Nanobody design against a Leptospira DUF2190 family protein

This site poses a problem of mixed chemistry. Nonpolar side chains on the target's strands lie among glutamates, lysines and an arginine, with loops at the edges. A binder has to cover the nonpolar surface while leaving the neighboring charges with either water or a suitable partner.

The target was a DUF2190 family protein from Leptospira, possibly a single domain of it: MAKIIIDPQPGEEPQAQVTAPVGGLVKGQVIKSGNILYAAYAYGKAGETVTAHLEAIKAFGTKSNPADVFAQFDTLYWAGDGSGLTKTASGNTKCGIALEASAANETEVRFRFNGLLGI

The starting binder was a 115-residue nanobody: EVQLVESGGGLVQAGESLRLSCAASGSLDFILVMGWYRQPPGKQREGVAAILHDGSIYYAESVKGRFAISKANAKNTVYLQMNSLRPEDTAVYYCKVLVTVIRYWGQGTQVTVSS

Computed backbone of the complex, before any changes:
């Protein structure tokens, strides 16, 4: 499962209480709710209230295709099929920028997450 | 703190096999990725194979069908079985473990494949 794992930083980052969808939520699971994305902070059964992050200064995210090379500061989108981060804008939801390069066949990228860019 | 100990590299002829091992120790509370990377001579480091937290496995296209990654959870050890080796597989091979948000790298093991 593609995930966004938040790197905790000093101070507070934007959070919300969300209702876990059918199937529940696991830590780092990403949900598109309307025009926003959130990353679950913890596990929750369907219908339970779960804390989620709407933004993170630093996070690790799963690449949709690990063969894709990301350069530092590439604009990143969450794939519409939930497979992870991509550089392709069409059909996908803008959600941050790469903070580092991610090499060919590396499965993840360190990035700044912003789930609010669809508003 | 996490330590990684790699082993199993060496010099082999094309077509032969090697098996790499990487033993992880220390604070391993949430392993997001365990995997193998390589740096060929004069080239950038690239990923080879990885096991993600949910057990899914990824292989670089150039090694699919020849290499197999596996892990022994009780030993916190990841293996790379490398079959049908080719001269282009010559590289320093590194183990990487991502524990939550901290990357840990092994010191590397040389694999040399002569033609």
């Amino acid at each position: 499962m593609a995930k966004i794992i938040i790197d905790p930083q000093p101070g507070e980052e934007p959070q919300a209480q969300v209702t876990a969808p059918v199937g529940g939520l696991v830590k780092g699971q990403v949900i598109k709710s309307g025009n926003i994305l959130y990353a679950a902070y913890a596990y929750g059964k369907a219908g339970e209230t779960v804390t989620a992050h709407l933004e993170a200064i630093k996070a690790f995210g799963t690449k949709s295709n690990p063969a894709d090379v990301f350069a530092q500061f590439d604009t990143l989108y969450w794939a519409g099929d939930g497979s992870g981060l991509t550089k392709t804008a069409s059909g996908n939801t803008k959600c941050g920028i790469a903070l580092e390069a991610s090499a060919a066949n590396e499965t993840e990228v360190r990035f700044r997450f912003n789930g609010l860019l669809g508003i | 703190e996490v330590q990684l100990v790699e082993s199993g590299g060496g010099l082999v002829q094309a077509g032969e096999s090697l098996r790499l091992s990487c033993a992880a120790s220390g604070s391993l509370d949430f392993i997001l990725v365990m995997g193998w990377y390589r740096q060929p001579p004069g080239k950038q480091r690239e990923g080879v194979a990885a096991i993600l937290h949910d057990g899914s496995i990824y292989y670089a296209e150039s090694v699919k069908g020849r290499f197999a990654i596996s892990k022994a959870n009780a030993k916190n050890t990841v293996y790379l079985q490398m079959n049908s080796l080719r001269p282009e597989d010559t590289a320093v091979y590194y183990c990487k473990v991502l524990v939550t948000v901290i990357r840990y790298w092994g010191q590397g093991t040389q694999v040399t494949v002569s033609s």

All structures and effects on binding were computed, and none was measured. Numbering is sequential along each chain and follows no antibody scheme. Every substitution was made in the binder and judged against the reference, meaning the best design up to that point.

Trial 1 made Y58L in CDR2, and the predicted consequence was greatly weakened binding. The tyrosine had rested against P66 and T107, both in target loops, and with leucine the binder could no longer be placed reliably. Leucine is shorter and branched, so it may have lacked the reach to cover those residues. The starting design remained the reference.

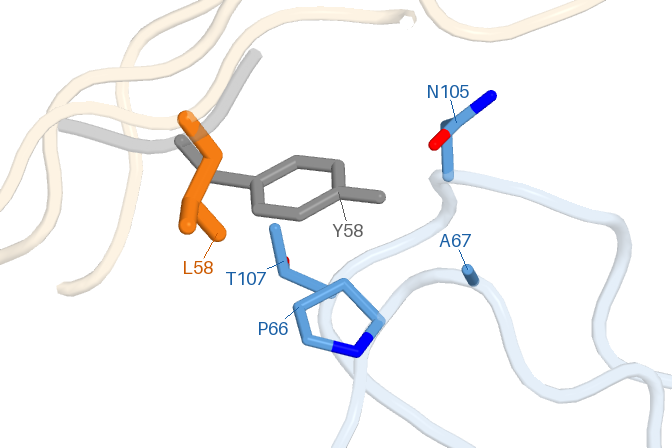
Y58L beside target P66, A67, N105 and T107, with the old side chain gray, the new one orange and the target's residues blue, as in all the close-ups. Each close-up shows one of several predicted models, with close polar atoms joined by dashes; the text follows the consensus of the predictions, so the two can differ.

Trial 2 combined Y58G with K96E in CDR3, a pair predicted to weaken binding severely. The model again settled on no dependable arrangement. Glycine removed the ring that covered target P66 and T107, while glutamate reversed the charge of a lysine that had formed salt bridges with target E106 and E108. Either change could plausibly have been enough, and both were discarded.

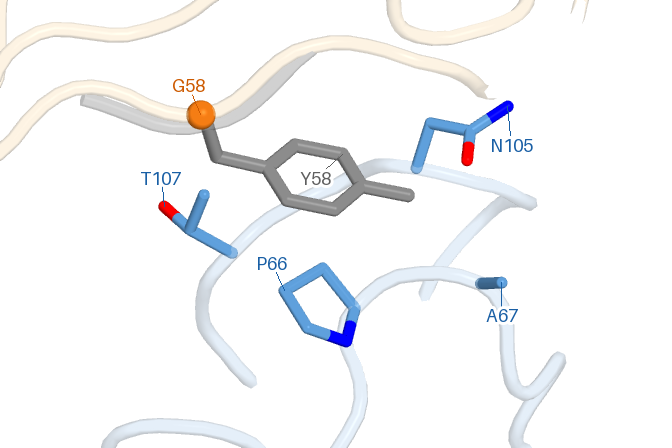
Y58G near target P66, A67, N105 and T107, with the variant laid onto the earlier design's pose.

In trial 3, the predicted binding outcome for L32F in CDR1 was a gain. Leucine had contacted target I5, whereas phenylalanine reached across K3, I5 and F60. The binder's nearby F30 also came into contact with target I5 and K27. The larger ring probably covered more of the nonpolar strand surface, including the hydrocarbon stem of the lysine. L32F was carried forward in the new reference.

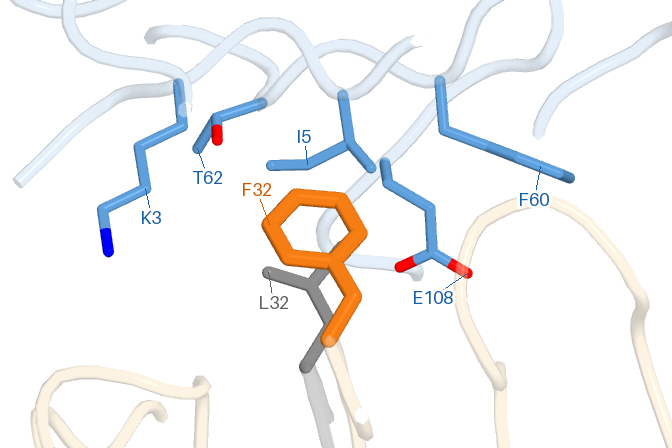
L32F among target K3, I5, F60, T62 and E108.

Trial 4 paired V33Q in CDR1 with D54Y in CDR2, and the computed consequence was weaker binding. Glutamine hydrogen-bonded to target T107 and E108, which valine had only grazed. Tyrosine lay against target K3 and V26, giving up the aspartate's hydrogen bond to the M1 backbone, although binder S56 picked one up there. Meanwhile, binder F30, F32 and L98 lost contact with target I5, F60 and E108, respectively. The new polar bonds apparently did not repay the lost packing, and neither substitution was kept.

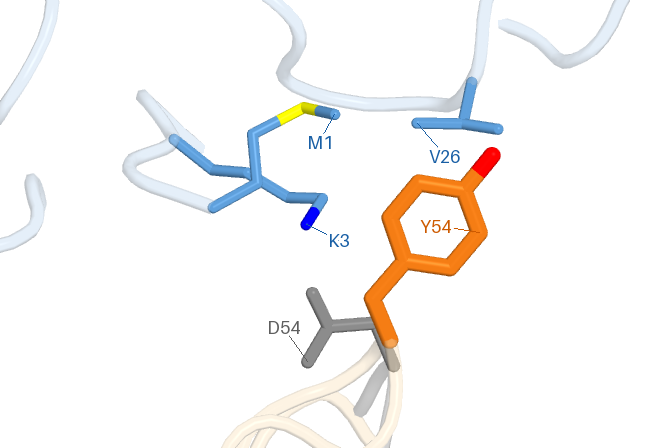
D54Y beside target M1, K3 and V26.

Trial 5 introduced R103L in CDR3, which was predicted to weaken binding sharply. Arginine had lain against target F60 and formed a salt bridge with target E100, despite the like charge of target R110 nearby. With leucine, the binder's position became uncertain. Leucine offers nonpolar surface but neither the charge nor the length to pair with glutamate, which probably explained the loss. The arginine stayed.

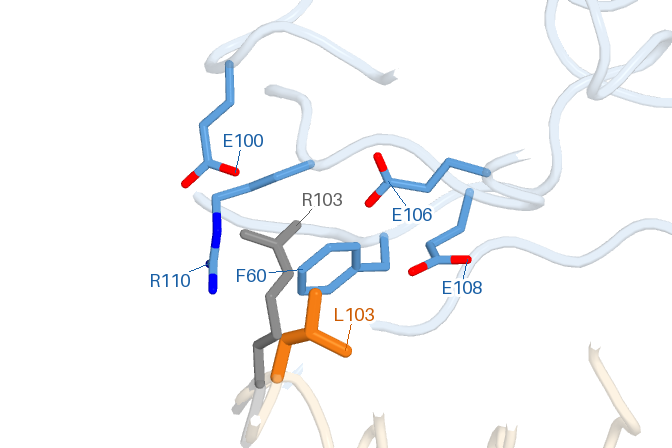
R103L near target F60, E100, E106, E108 and R110, with the variant laid onto the earlier design's pose.

For T100P in CDR3, tested in trial 6, the modelled binding outcome was a loss. Threonine had only brushed target I5 and F60, and proline made similarly light contact with P8. Binder R103 gained a salt bridge to target E108, but F30 left target I5 and K27, and F32 left target F60. Proline restricts the backbone, so it may have reshaped CDR3 enough to disturb the neighboring CDR1. The reference was unchanged.

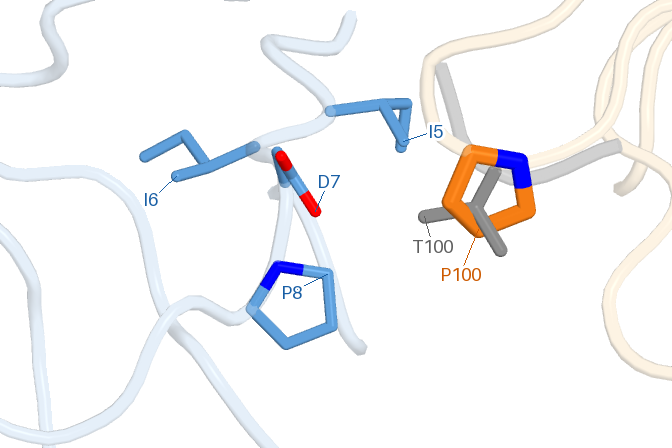
T100P beside target I5, I6, D7 and P8.

Trial 7 made D54N, with weaker binding as the predicted consequence. Asparagine lost the hydrogen bond to the target's M1 backbone and only skimmed M1 and K3. Binder H53 gained packing and a hydrogen bond with target K3, but the same CDR1 contacts were lost as in trial 6. Since the two side chains are nearly the same size, the aspartate's charge or stronger hydrogen-bond acceptance probably mattered. D54 was retained.

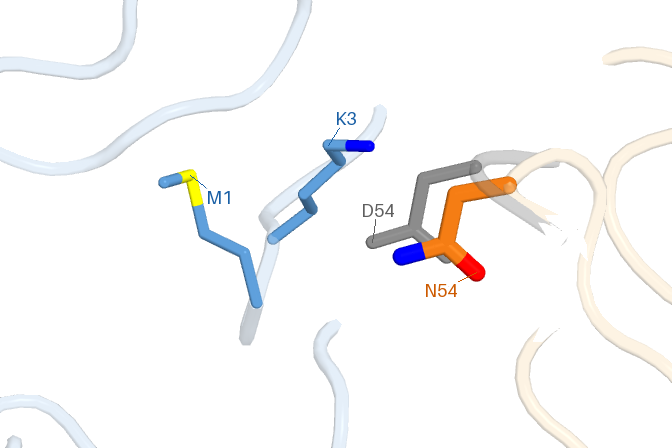
D54N beside target M1 and K3.

In trial 8, L98F and R103A, both in CDR3, were together expected to weaken binding greatly. Phenylalanine contacted target F60 and E108 just as leucine had, while alanine made no lasting contact in place of the arginine's packing and salt bridge. Trial 5 made the missing arginine the likelier cause, though L98F was not tested alone. Both were dropped.

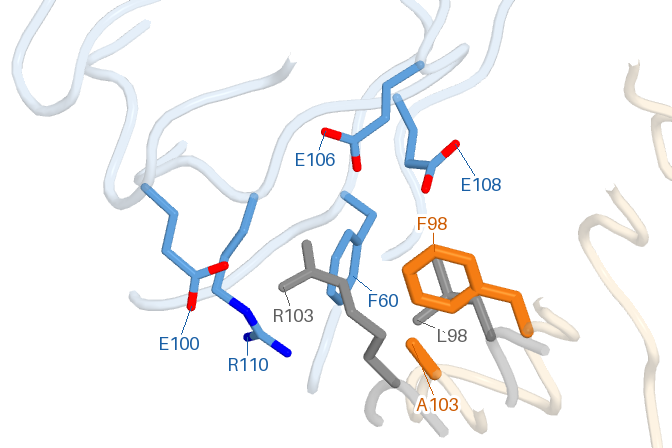
L98F and R103A with target F60, E100, E106, E108 and R110.

Trial 9 tested L52F in CDR2, and its predicted binding outcome was a gain. Phenylalanine kept the leucine's contact with target T107 and extended to T62, plausibly because a broad ring could cover the methyl groups of both threonines. Binder F32 also reached target T62, and D54 formed a salt bridge with target K3, although F30 lost target I5 and F32 lost target F60. The benefit may therefore have come partly from a resettling of the interface. The reference now carried L32F and L52F.

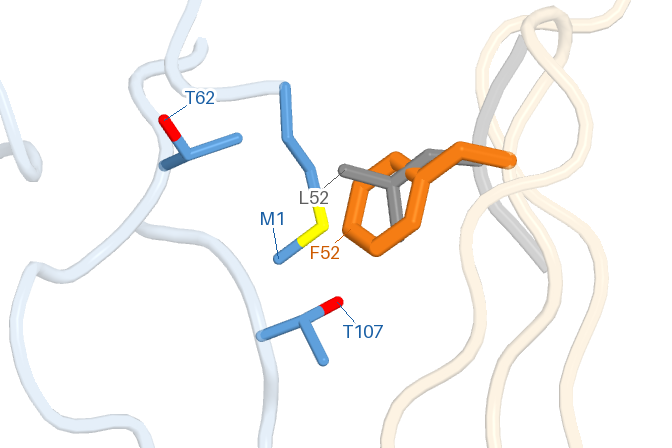
L52F beside target M1, T62 and T107.

Trial 10 combined L98F with R103F, and the computed consequence was much weaker binding. No trustworthy placement emerged, so the contacts of the new rings could not be read. A phenylalanine at 103 might in principle have stacked against target F60, but it could not replace the salt bridge to target E100. The pair was set aside.

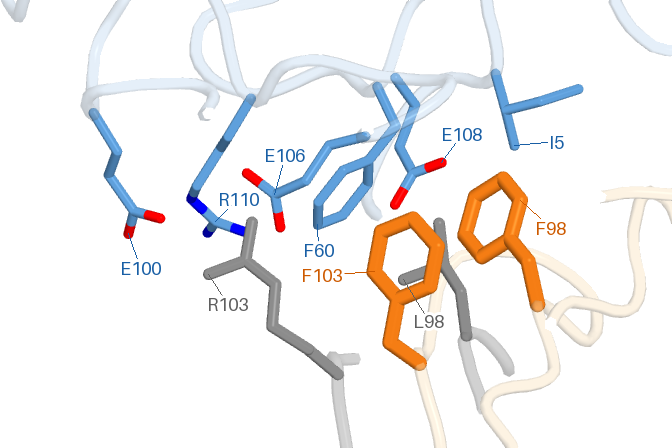
R103F and L98F with target I5, F60, E100, E106, E108 and R110.

Trial 11 made A50G in CDR2, which was predicted to weaken binding. Alanine had been in marginal contact with target T107, and glycine had no persistent contact at all. So small a change at the interface explained little, though the lost methyl group or a more flexible backbone may have loosened CDR2. The alanine was kept.

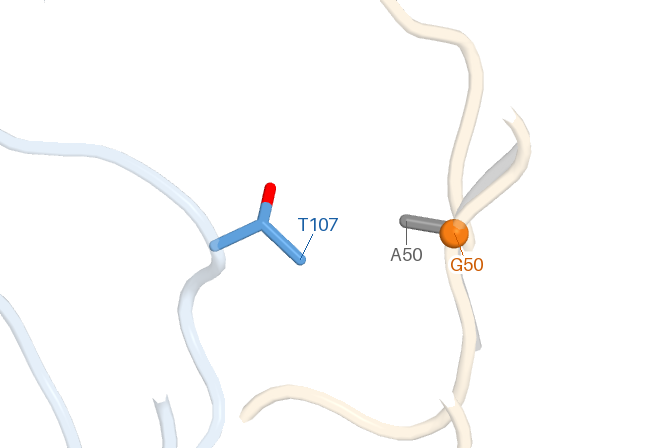
A50G beside target T107.

In trial 12, the modelled binding outcome for T100D with V101H, both in CDR3, was a gain. Where threonine had grazed target I5, aspartate formed a salt bridge with target K27. Histidine gave up the valine's contacts with target I5 and F60, kept I6 and D7, and added P8 and a hydrogen bond to D7. The backbone hydrogen bond to target R110 survived, while binder F32 lost target T62 and D54 lost its salt bridge to target K3. Polar side chains seemed to suit this charged edge of the site, but neither substitution could be credited alone. Both joined the reference.

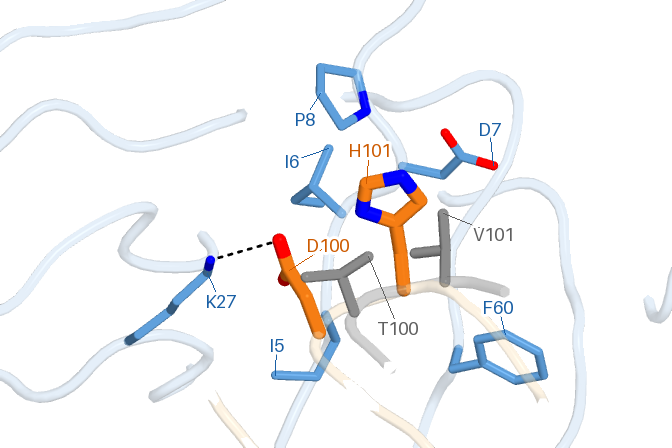
V101H and T100D among target I5, I6, D7, P8, K27 and F60.

Trial 13 introduced R103W, and the predicted consequence was severely weakened binding. The arginine had still been lying against target F60 and pairing with target E100, and with tryptophan the model could not seat the binder with any certainty. A large flat ring with a hydrogen-bond donor apparently could not stand in for a flexible cation. The reference stood.

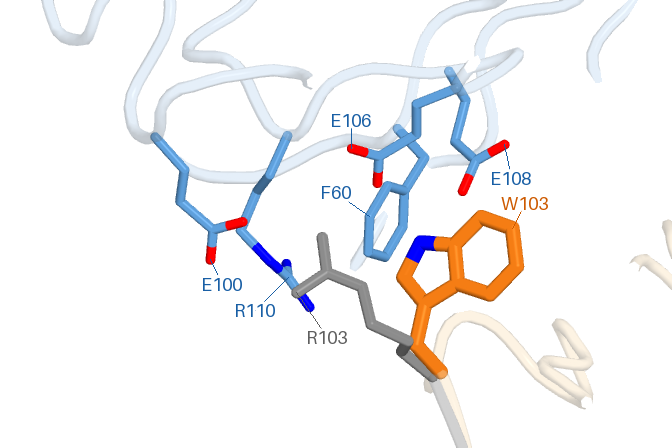
R103W near target F60, E100, E106, E108 and R110, with the variant laid onto the earlier design's pose.

Trial 14 paired F52L with Y58K, which together were computed to weaken binding. Both residues tried at 52 contacted target T107. Lysine kept the tyrosine's contacts with target P66 and T107, perhaps through its long stem, but lost the packing and hydrogen bond that Y58 by then made with target N105. Because F52L also undid an earlier gain, the lysine's share of the loss was unclear. Neither was adopted.

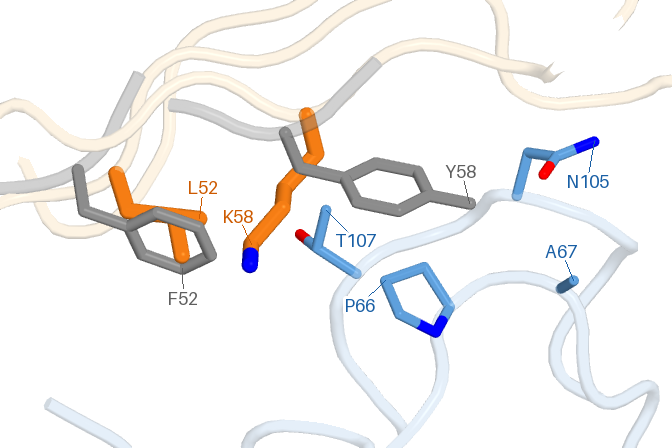
Y58K and F52L with target P66, A67, N105 and T107.

For Y58F with L98V in trial 15, the predicted binding outcome was a loss. Phenylalanine stayed against target P66 and N105 but lost T107 and, lacking a hydroxyl, the hydrogen bond to N105. The shorter valine kept target F60 but no longer reached E108. Binder R103 gained salt bridges to target E106 and E108, which apparently did not compensate. The two effects could not be separated, and the reference was retained.

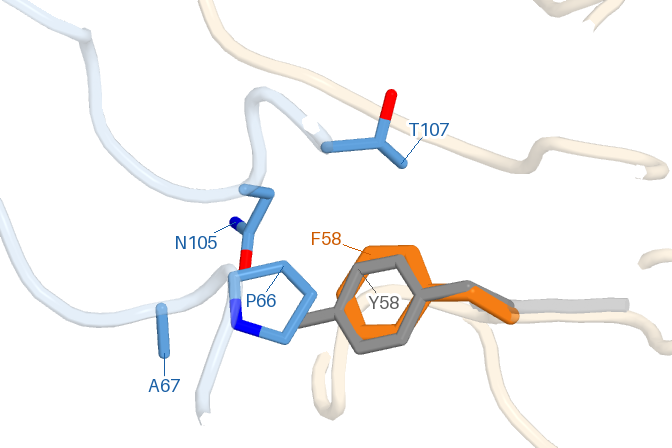
Y58F beside target P66, A67, N105 and T107.

Trial 16 made R103Y, which was predicted to weaken binding greatly. The arginine's contacts with target F60 and E100 gave way to a complex with no well-defined arrangement. Tyrosine offered a ring and a hydroxyl but, like every other replacement at this position, no positive charge. It was discarded.

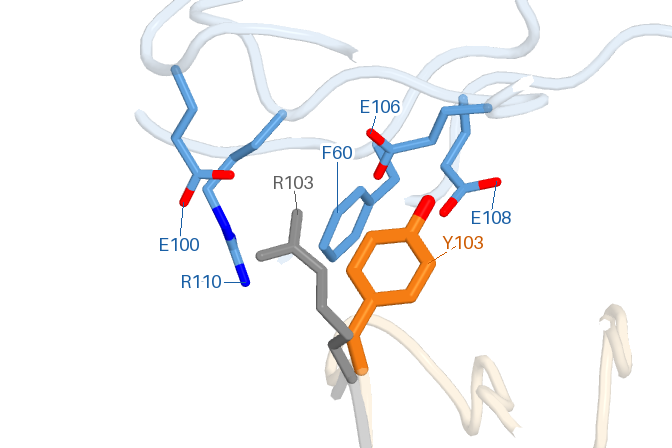
R103Y near target F60, E100, E106, E108 and R110, with the variant laid onto the earlier design's pose.

The best design overall came from trial 12 and carried L32F, L52F, T100D and V101H. Its interface was modelled with confidence, and its predicted binding was far better than that of the start.

Its sequence was: EVQLVESGGGLVQAGESLRLSCAASGSLDFIFVMGWYRQPPGKQREGVAAIFHDGSIYYAESVKGRFAISKANAKNTVYLQMNSLRPEDTAVYYCKVLVDHIRYWGQGTQVTVSS

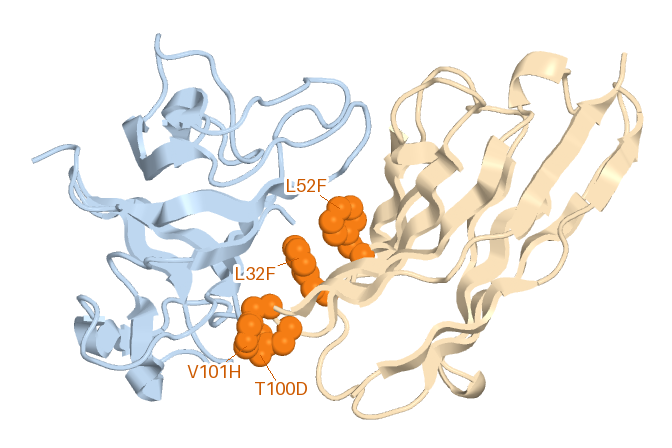
The whole final complex, with the target pale blue, the binder pale orange and the side chains that differ from the start as orange spheres.

For this target, the predictions favored a binder that brings positive charge to the glutamates. Binder R103 paired with target E100 while lying against F60, and every design without it fared far worse, although lysine was never tried there. Binder K96 paired with target E106 and E108, but its only replacement came alongside another substitution. At the opposite edge of CDR3, the favored combination was D100 facing target K27 with H101 hydrogen-bonding to target D7.

The predictions also favored aromatic rings at binder position 32, over target K3 and I5, and at 52, against target T107. Tyrosine was preferred at 58, where it covered target P66, N105 and T107 and hydrogen-bonded to N105, and aspartate at 54, beside the target's M1 backbone. Leucine at 98 contacted target F60 and E108, and its role was never isolated. Binder F30, Y37, G47 and A60 completed the interface and went untested.

The changes to avoid, by these predictions, were uncharged side chains at 103, a short side chain at 58, asparagine at 54, proline at 100 and glycine at 50. New hydrogen bonds or salt bridges were not enough in themselves, since several designs that gained them while losing packing elsewhere were predicted to bind less well.